User: The target is a bacterial GIY-YIG nuclease family protein, and the binder is a nanobody, numbered sequentially along its chain.

Target sequence: MSSSTPARTRAEQKRQYREQPRQAGIYLIRNTVSGKLLLGSSMNLHGPLNRHRFMLSIGAHPNRALQDDWRRLGPDAFEFTVAEVVTPQDEEAGPHEDELWLLEQVWIERTSPFGERGYNLHPRIRDA

Starting nanobody: EVQLVESGGGLVQAGGSLRLSCVASGIAIEDHLMAWYRQPPGNERDWVATIWEDFTKDADSVKGRFTVSRDNAKNTLYLQMNSLEPEDTATYYCWDLDNDIWGQGTLVTVSS

Predicted starting complex, target first:
């Protein structure tokens, strides 16, 4: 008795490889000494945390305050976590940007990652 | 299935120039953070240069002398090395951060 599956085509192999679930969600980088947070969101959580960690490690992170604290405290002082993953309403369609945006607003309100609490920059300053 | 293959290394005189190539397969390099590292003889691997989207940055030790770039149509990452010095002698590696995949390296020897 033999069971054989026809060899997959190149297109089928690409689809199988690329069909890993996308995870959209909210991530946090936490300074465990100060308690300061960087809050971010992404339609694909695999990328930004690794990218943030790498940019910090080479001294090239665009957030100057975070980069300065990283240099002063070292990498072991920081926690990189996925705070929440968006559960898509339609599994085949995947997560929607609107769902992510709403979740991000909830987390921004919950954590207030600005000023002394964090590294996020306000979109604009409302003084005077 | 992701592969990175470096080439272009060799022996060059101090003050000379060399261009390294890293041909990628299994990924589209424009979608990934790509970097060059080098390992001098008897030492650890050191970061050299990074490209992601339109952002590039070089290590201080090579600032102003090395330029990282890519050709998306050829799926190839480049390192242009100018004003080479003997301390640039190393095996140079291409790195795909997103997959944590390295090439096998290409040796650059700079003679005085």
């Amino acid at each position: 008795m033999s069971s054989s599956t026809p060899a997959r085509t190149r297109a089928e192999q690409k689809r199988q490889y690329r069909e890993q679930p996308r995870q959209a969600g909210i991530y946090l980088i936490r300074n465990t000494v100060s308690g300061k947070l960087l809050l971010g969101s992404s339609m694909n959580l695999h990328g930004p945390l690794n990218r943030h960690r790498f940019m910090l490690s080479i001294g090239a992170h665009p957030n100057r305050a975070l980069q300065d604290d990283w240099r002063r405290l070292g990498p072991d002082a920081f926690e990189f976590t996925v705070a929440e993953v968006v559960t898509p309403q339609d599994e085949e369609a995947g997560p929607h940007e609107d769902e992510l945006w709403l979740l991000e607003q909830v987390w921004i309100e919950r954590t207030s990652p600005f000023g002394e609490r964090g590294y996020n920059l306000h979109p604009r300053i409302r003084d005077a | 299935e992701v592969q990175l293959v470096e080439s272009g290394g060799g022996l060059v005189q101090a003050g000379g120039s060399l261009r390294l190539s890293c041909v990628a397969s299994g990924i589209a390099i424009e979608d990934h953070l790509m970097a060059w590292y080098r390992q001098p003889p008897g030492n650890e691997r050191d970061w050299v240069a990074t490209i992601w989207e339109d952002f590039t940055k070089d290590a201080d030790s090579v600032k102003g002398r090395f330029t990282v770039s890519r050709d998306n149509a050829k799926n190839t990452l480049y390192l242009q090395m100018n004003s080479l010095e003997p301390e640039d002698t190393a095996t140079y590696y291409c790195w795909d951060l997103d997959n944590d995949i390295w090439g096998q390296g290409t040796l650059v020897t700079v003679s005085s």

Expert: All structures and outcomes here are computed rather than measured, so real binding may differ.

User: The first step puts glutamate in place of the nanobody's Asp100, a CDR3 residue with no steady target contact. What happens?

Expert: Predicted affinity is about the same. The longer side chain only grazes the target's Asn50, probably too lightly to matter, and the edit is not kept.

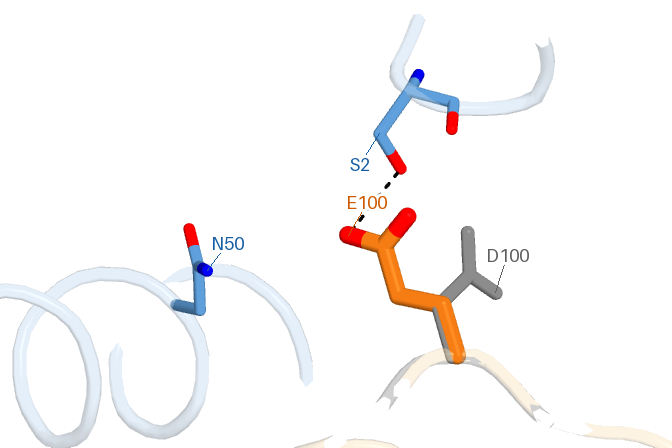
Glutamate in place of Asp100 near the target's Ser2 and Asn50, with old side chains gray, new ones orange and target residues blue. The close-ups each come from a single predicted structure, whose polar contacts are dashed; the discussion ignores those that don't recur across predictions.

User: What about isoleucine in place of Leu33 in CDR1, which lies against the target's Arg51, Phe54 and Met55?

Expert: Predicted affinity is lower, with no reliable pose. Branching nearer the backbone may fit poorly in these surroundings. The starting design stays.

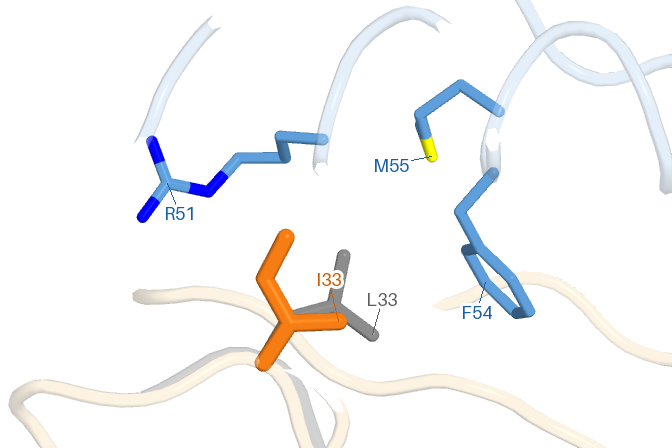
Isoleucine in place of Leu33, overlaid on the earlier pose beside the target's Arg51, Phe54 and Met55.

User: Next come arginine in place of Thr50, glutamine in place of Trp52, isoleucine in place of Lys57 and phenylalanine in place of Trp95. Thr50 and Trp95 touch the target's Phe54, Trp52 its Arg51, and Lys57 its Ala60.

Expert: Predicted affinity is far lower, and the placement is uncertain. Arginine may suit the nonpolar pocket around the target's Phe54 badly, though no edit can be singled out. None is kept.

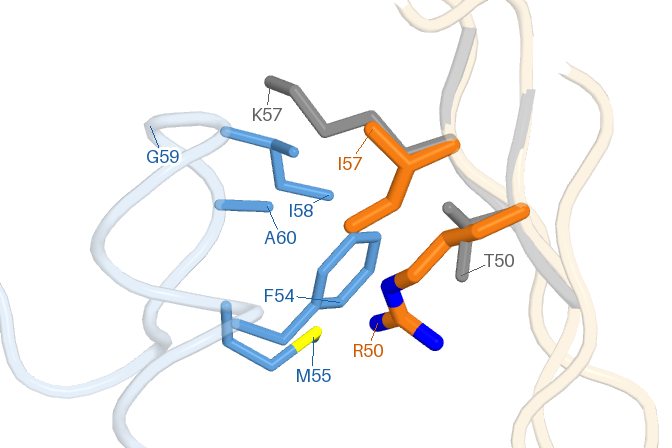
Arginine in place of Thr50 and isoleucine in place of Lys57, overlaid near the target's Phe54, Ile58 and Ala60.

User: And valine in place of Ile29, a CDR1 residue without steady target contact?

Expert: Predicted affinity hardly changes. The pose shifts, but valine finds no lasting contact either, so Ile29 stays.

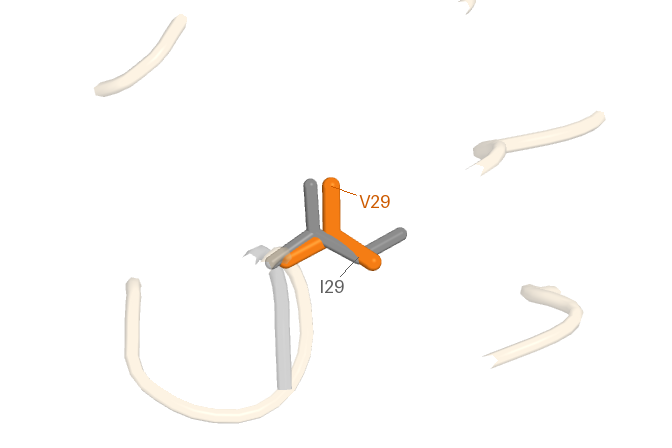
Valine in place of Ile29, with no target residue close enough to draw.

User: Suppose we put phenylalanine in place of Leu33 and isoleucine in place of Trp95? Both original residues touch the target's Phe54.

Expert: The pair gives much lower predicted affinity and no trustworthy pose, and is dropped. Enlarging one wall of the pocket while shrinking another plausibly spoils its shape.

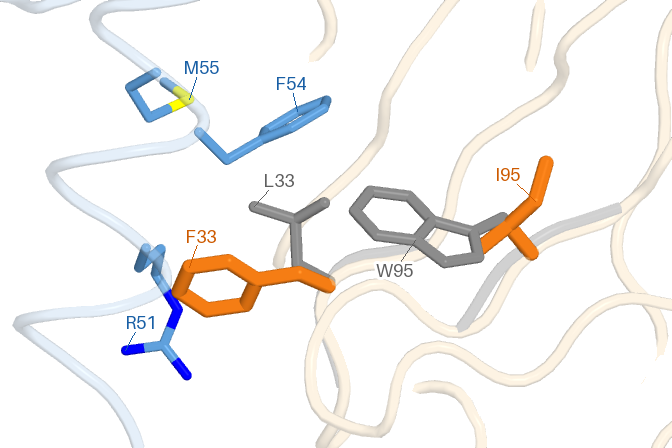
Phenylalanine in place of Leu33 and isoleucine in place of Trp95, overlaid near the target's Arg51, Phe54 and Met55.

User: Now take methionine in place of both Leu33 and Leu97, asparagine in place of Thr50, and tryptophan in place of Asp98. The first three touch the target's Phe54, while Asp98 forms a salt bridge with its Arg51.

Expert: Predicted affinity is lower, with no dependable pose, so these are set aside. Losing the charge pair could contribute, as could reshaping the pocket.

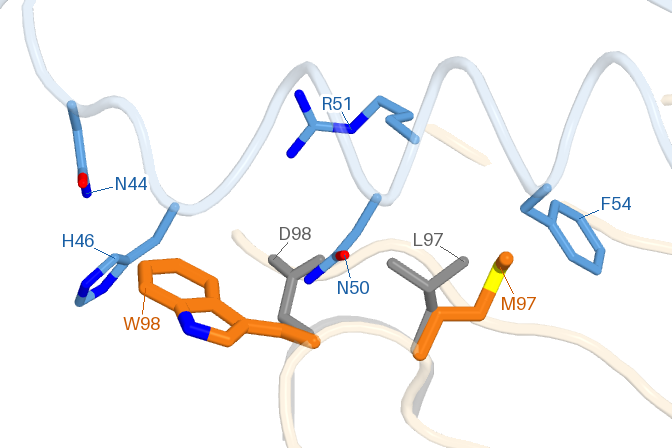
Tryptophan in place of Asp98 and methionine in place of Leu97, overlaid near the target's Asn50, Arg51 and Phe54.

User: How about phenylalanine in place of Trp52, tyrosine in place of Phe55, leucine in place of Lys57 and glutamate in place of Asp98? Trp52 and Asp98 meet the target's Arg51, Phe55 its Met55 and Ala60, and Lys57 its Ala60.

Expert: Although mostly conservative, the set lowers predicted affinity and is discarded. The pose is too uncertain to explain why.

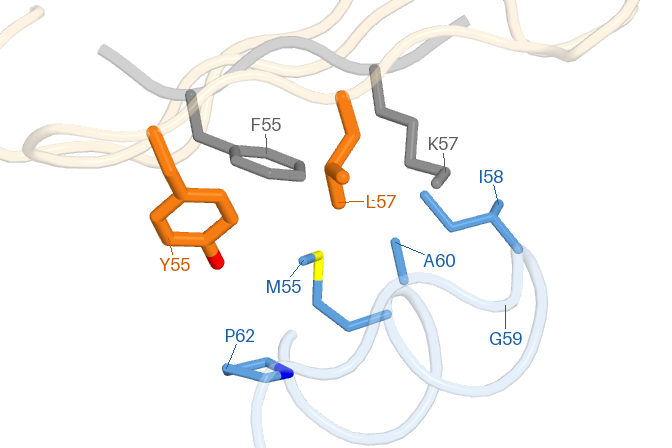
Leucine in place of Lys57 and tyrosine in place of Phe55, near the target's Met55, Ile58 and Ala60.

User: At those same CDR2 contacts, try glutamine in place of Trp52, valine in place of Phe55 and tyrosine in place of Lys57. Add threonine in place of Leu97, which touches the target's Asn50 and Phe54.

Expert: Predicted affinity is lower, without a convincing pose. Giving up two aromatic rings and a leucine may cost nonpolar packing. The starting sequence remains the best design so far.

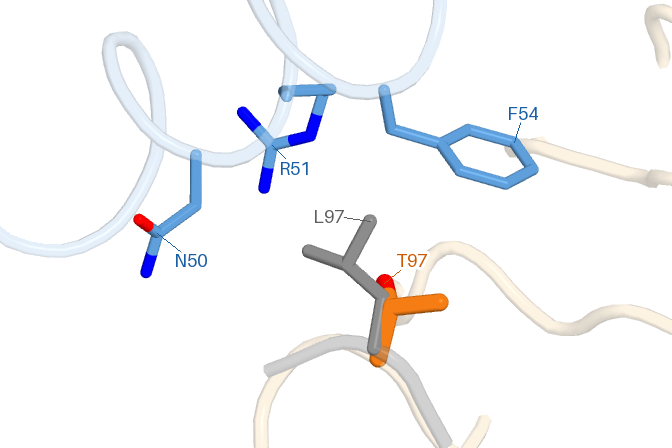
Threonine in place of Leu97, overlaid near the target's Asn50, Arg51 and Phe54.

User: What about tyrosine in place of both Asp31 and Asp58, isoleucine in place of Leu33, and valine in place of Leu97? Neither aspartate has a steady contact, and both leucines flank the target's Phe54.

Expert: Predicted affinity is higher, and all four carry forward. Ile33 keeps leucine's contacts. Val97 touches the target's Phe54 and hydrogen-bonds through backbone to its Asn50. Tyr31 brushes the target's Arg51, Tyr58 stays unengaged, and Trp52 gains the target's Met55 as Phe55 loses it. Ile33 alone was unfavorable, so the other edits presumably accommodate or outweigh it.

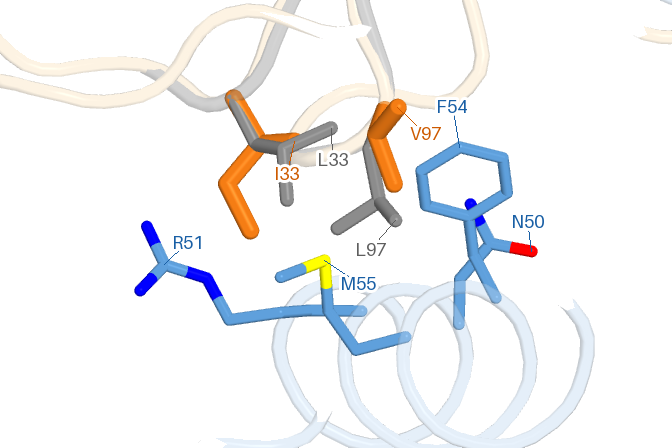
Isoleucine in place of Leu33 and valine in place of Leu97, beside the target's Asn50, Arg51, Phe54 and Met55.

User: Building on that, what does phenylalanine in place of Ala28 do? This CDR1 alanine has no steady contact.

Expert: It raises predicted affinity, giving a new best design so far. The ring settles against the target's helical Arg10, Gln13, Lys14 and Tyr17. As the pose shifts, Glu30 pairs with the target's Lys14, and Tyr31 meets its Tyr17 and hydrogen-bonds to its Arg18. This second patch probably outweighs the loss of Val97's backbone bond.

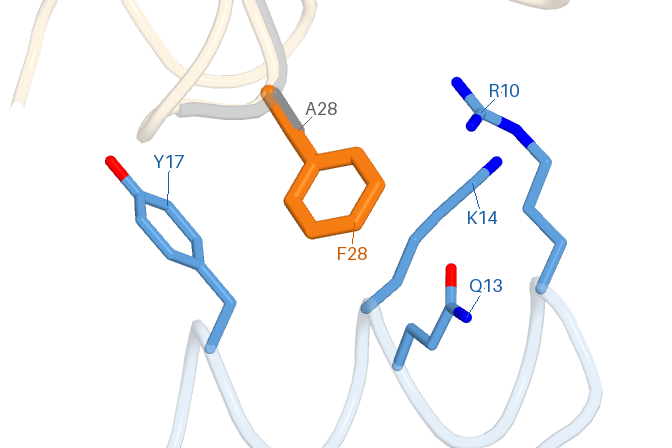
Phenylalanine in place of Ala28, against the target's Arg10, Gln13, Lys14 and Tyr17.

User: And phenylalanine in place of Asp98, which has a salt bridge to the target's Arg51 and a backbone bond to its Asn50?

Expert: Predicted affinity is lower. The ring touches the target's Gly47, and backbone bonds reach its His46 and Asn50, but the salt bridge and Tyr31's backbone bond to Arg51 disappear. The charge pair seems worth more, and Asp98 stays.

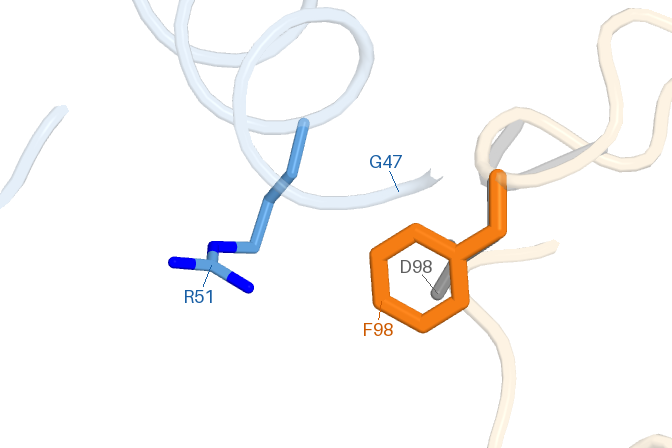
Phenylalanine in place of Asp98, near the target's Gly47 and Arg51.

User: Consider aspartate in place of Glu30, glutamate in place of Phe55, leucine in place of Val97 and threonine in place of Asp100. The old residues contact, respectively, the target's Lys14, Met55 and Ala60, Phe54, and faintly Asn50.

Expert: Predicted affinity falls sharply, no clear pose emerges, and nothing is kept. Possible causes include a shorter reach toward the target's Lys14 and a charge beside its nonpolar Met55.

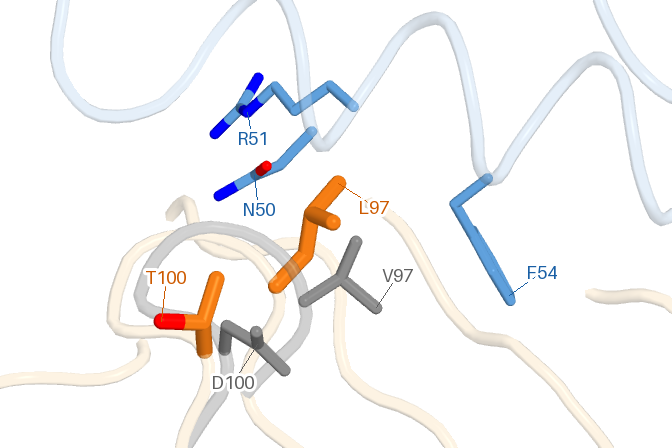
Leucine in place of Val97 and threonine in place of Asp100, overlaid near the target's Asn50, Arg51 and Phe54.

User: What of tryptophan in place of Glu30, tyrosine in place of both Ile33 and Val97, and asparagine in place of Asp98? The acids pair with the target's Lys14 and Arg51, and the other two touch its Phe54.

Expert: Predicted affinity is far lower, with the pose unresolved, so these go too. They remove two salt bridges and may crowd the pocket.

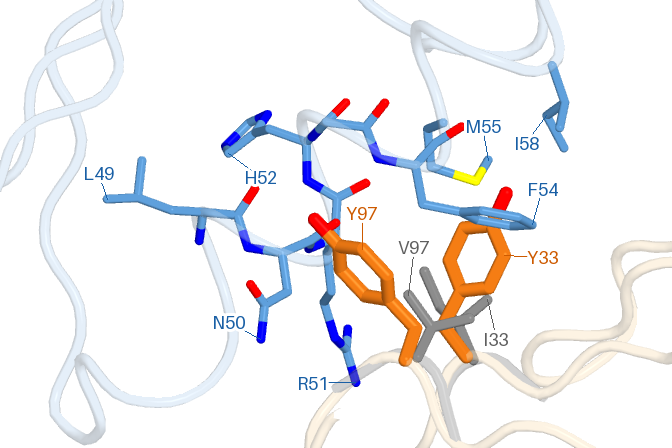
Tyrosine in place of Val97 and Ile33, overlaid near the target's Arg51, Phe54 and Met55.

User: Next is histidine in place of Asn99 in CDR3, which hydrogen-bonds to the target's His46.

Expert: Predicted affinity is lower, and Asn99 stays. Histidine gives up that bond and only skims the target's Tyr17. Val97 regains its backbone bond, but Phe28, Tyr31 and Phe55 each lose a contact. A smaller polar group probably fits better.

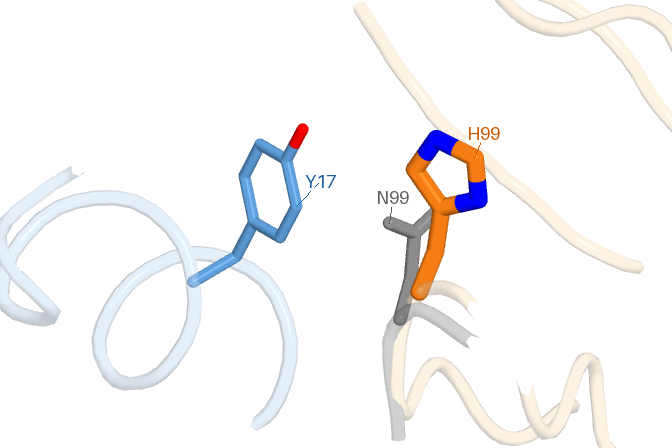
Histidine in place of Asn99, near the target's Tyr17.

User: How about aspartate in place of both Tyr31 and Ile33? Tyr31 touches the target's Lys14, Tyr17, Arg18 and Arg51, and Ile33 its Arg51, Phe54 and Met55.

Expert: The result is lower predicted affinity, so neither is kept. Asp31 has no steady contact, Asp33 retains only the target's Arg51, and Ala35 and Phe55 lose contacts too. Even beside positive residues, negative charge apparently cannot replace this packing.

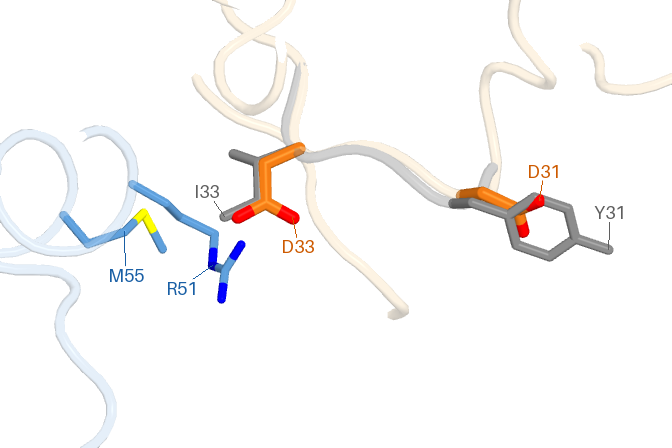
Aspartate in place of Tyr31 and Ile33, near the target's Arg51 and Met55.

User: Now take tryptophan in place of Ala35, isoleucine in place of Thr50, histidine in place of Asp98 and tyrosine in place of Asp100. The first two touch the target's Phe54, and the aspartates meet its Arg51 and Asn50.

Expert: Predicted affinity is much lower, with no credible pose, and the set is dropped. Tryptophan may fill the space the target's Phe54 needs, and histidine cannot supply Asp98's negative charge.

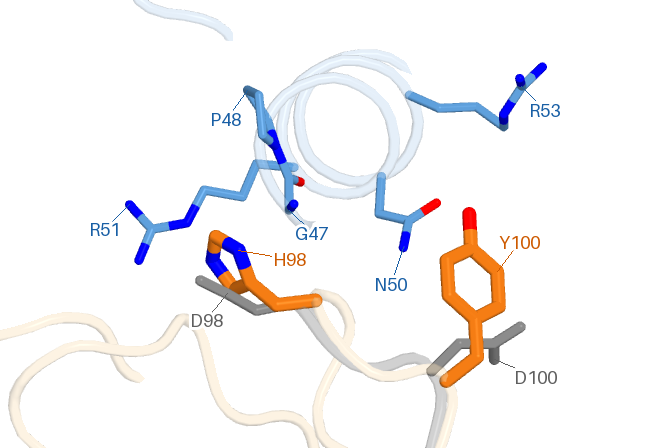
Histidine in place of Asp98 and tyrosine in place of Asp100, overlaid near the target's Asn50, Arg51 and Arg53.

User: What about leucine in place of Ile27, which touches the target's Tyr17, and glycine in place of Phe28, which lies along that same helix?

Expert: Predicted affinity is roughly unchanged, and the pair is not adopted. Both positions disengage, and Glu30 and Tyr31 lose contacts. In the shifted pose, however, Trp52 reaches the target's Arg51, Val97 its Asn50, and Asn99 its Tyr17. These may compensate, so Phe28 looks useful but not indispensable.

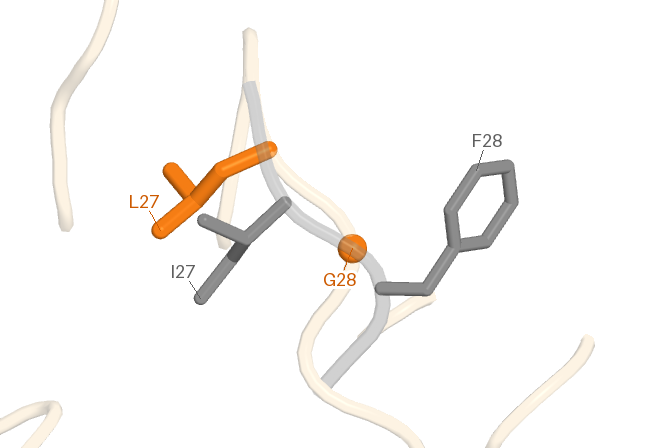
Glycine in place of Phe28 and leucine in place of Ile27, with no target residue close enough to draw.

User: Try aspartate in place of Asn99, which bonds to the target's His46, and glutamate in place of Asp100, which grazes its Asn50.

Expert: Predicted affinity is higher, and both are kept. Asp99 preserves the hydrogen bond, while Glu100 lies against the target's Asn50 and forms a salt bridge with its Arg53. Val97 gains the target's Arg51, though Ile33 and Phe55 lose contacts. Extra negative charge and reach plausibly suit this basic surface. Glu100 alone made no difference in the starting design, so it may need Asp99 or the intervening edits.

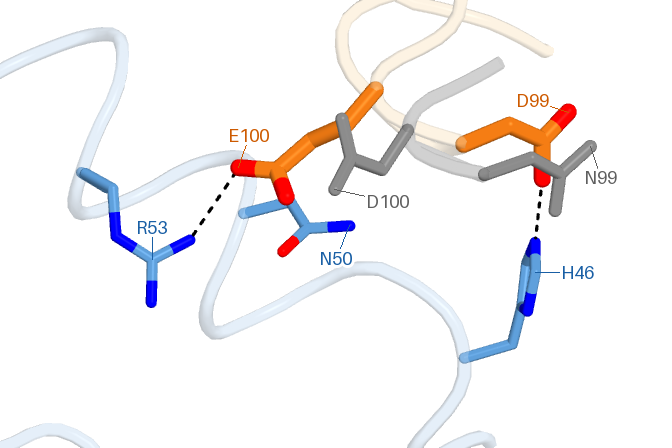
Glutamate in place of Asp100 and aspartate in place of Asn99, beside the target's His46, Asn50 and Arg53.

User: And tyrosine in place of Trp52, now touching the target's Met55, with lysine in place of Glu53, which has no steady contact?

Expert: Predicted affinity stays about level, and neither is kept. Tyr52 trades the target's Met55 for packing and a hydrogen bond with its Arg51, seemingly an even exchange. Lys53 remains unengaged.

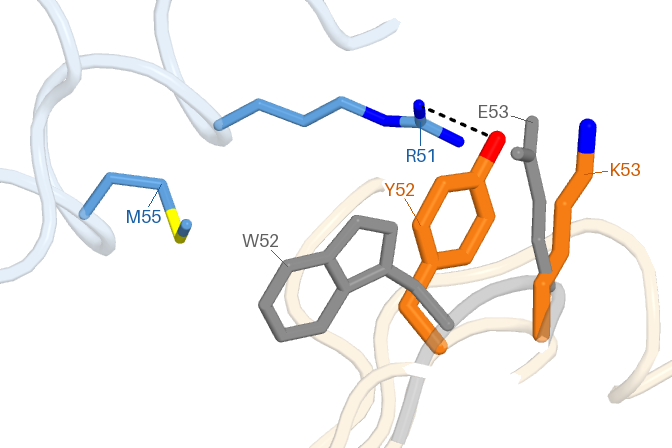
Tyrosine in place of Trp52 and lysine in place of Glu53, near the target's Arg51 and Met55.

User: Which design is best overall, and what does this target want?

Expert: The best carries Phe28, Tyr31, Ile33, Tyr58, Val97, Asp99 and Glu100. Its predicted affinity is far higher than the starting design's, with moderate confidence in the interface.

Final nanobody: EVQLVESGGGLVQAGGSLRLSCVASGIFIEYHIMAWYRQPPGNERDWVATIWEDFTKYADSVKGRFTVSRDNAKNTLYLQMNSLEPEDTATYYCWDVDDEIWGQGTLVTVSS

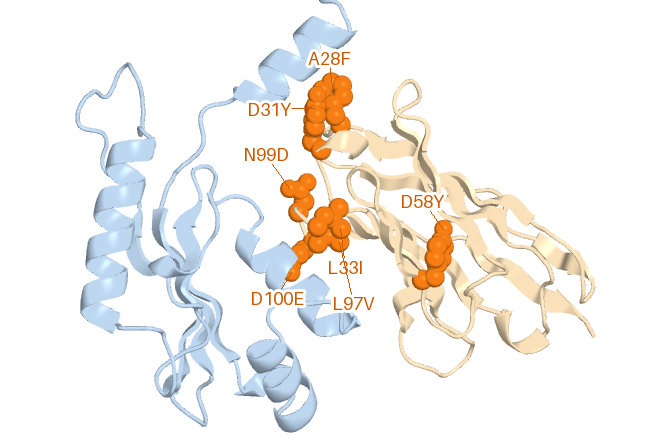
The final complex, with the target pale blue, the nanobody pale orange and side chains that differ from the start as orange spheres.

The predictions favor a largely nonpolar pocket around the target's Phe54, built from the nanobody's Ile33, Ala35, Thr50, Trp95 and Val97, plus framework Tyr37 and Trp47. Beside it, they favor acidic CDR3 residues: Asp98 for the target's Arg51, Asp99 for its His46 and Glu100 for its Arg53. In CDR1, aromatic Phe28 and Tyr31 cover the target's helix around Tyr17, while Glu30 pairs with its Lys14.

They argue against removing Asp98's charge, putting histidine at nanobody position 99, or adding bulky or charged side chains to the pocket. That last warning rests on combined edits, so the cost of each substitution remains uncertain.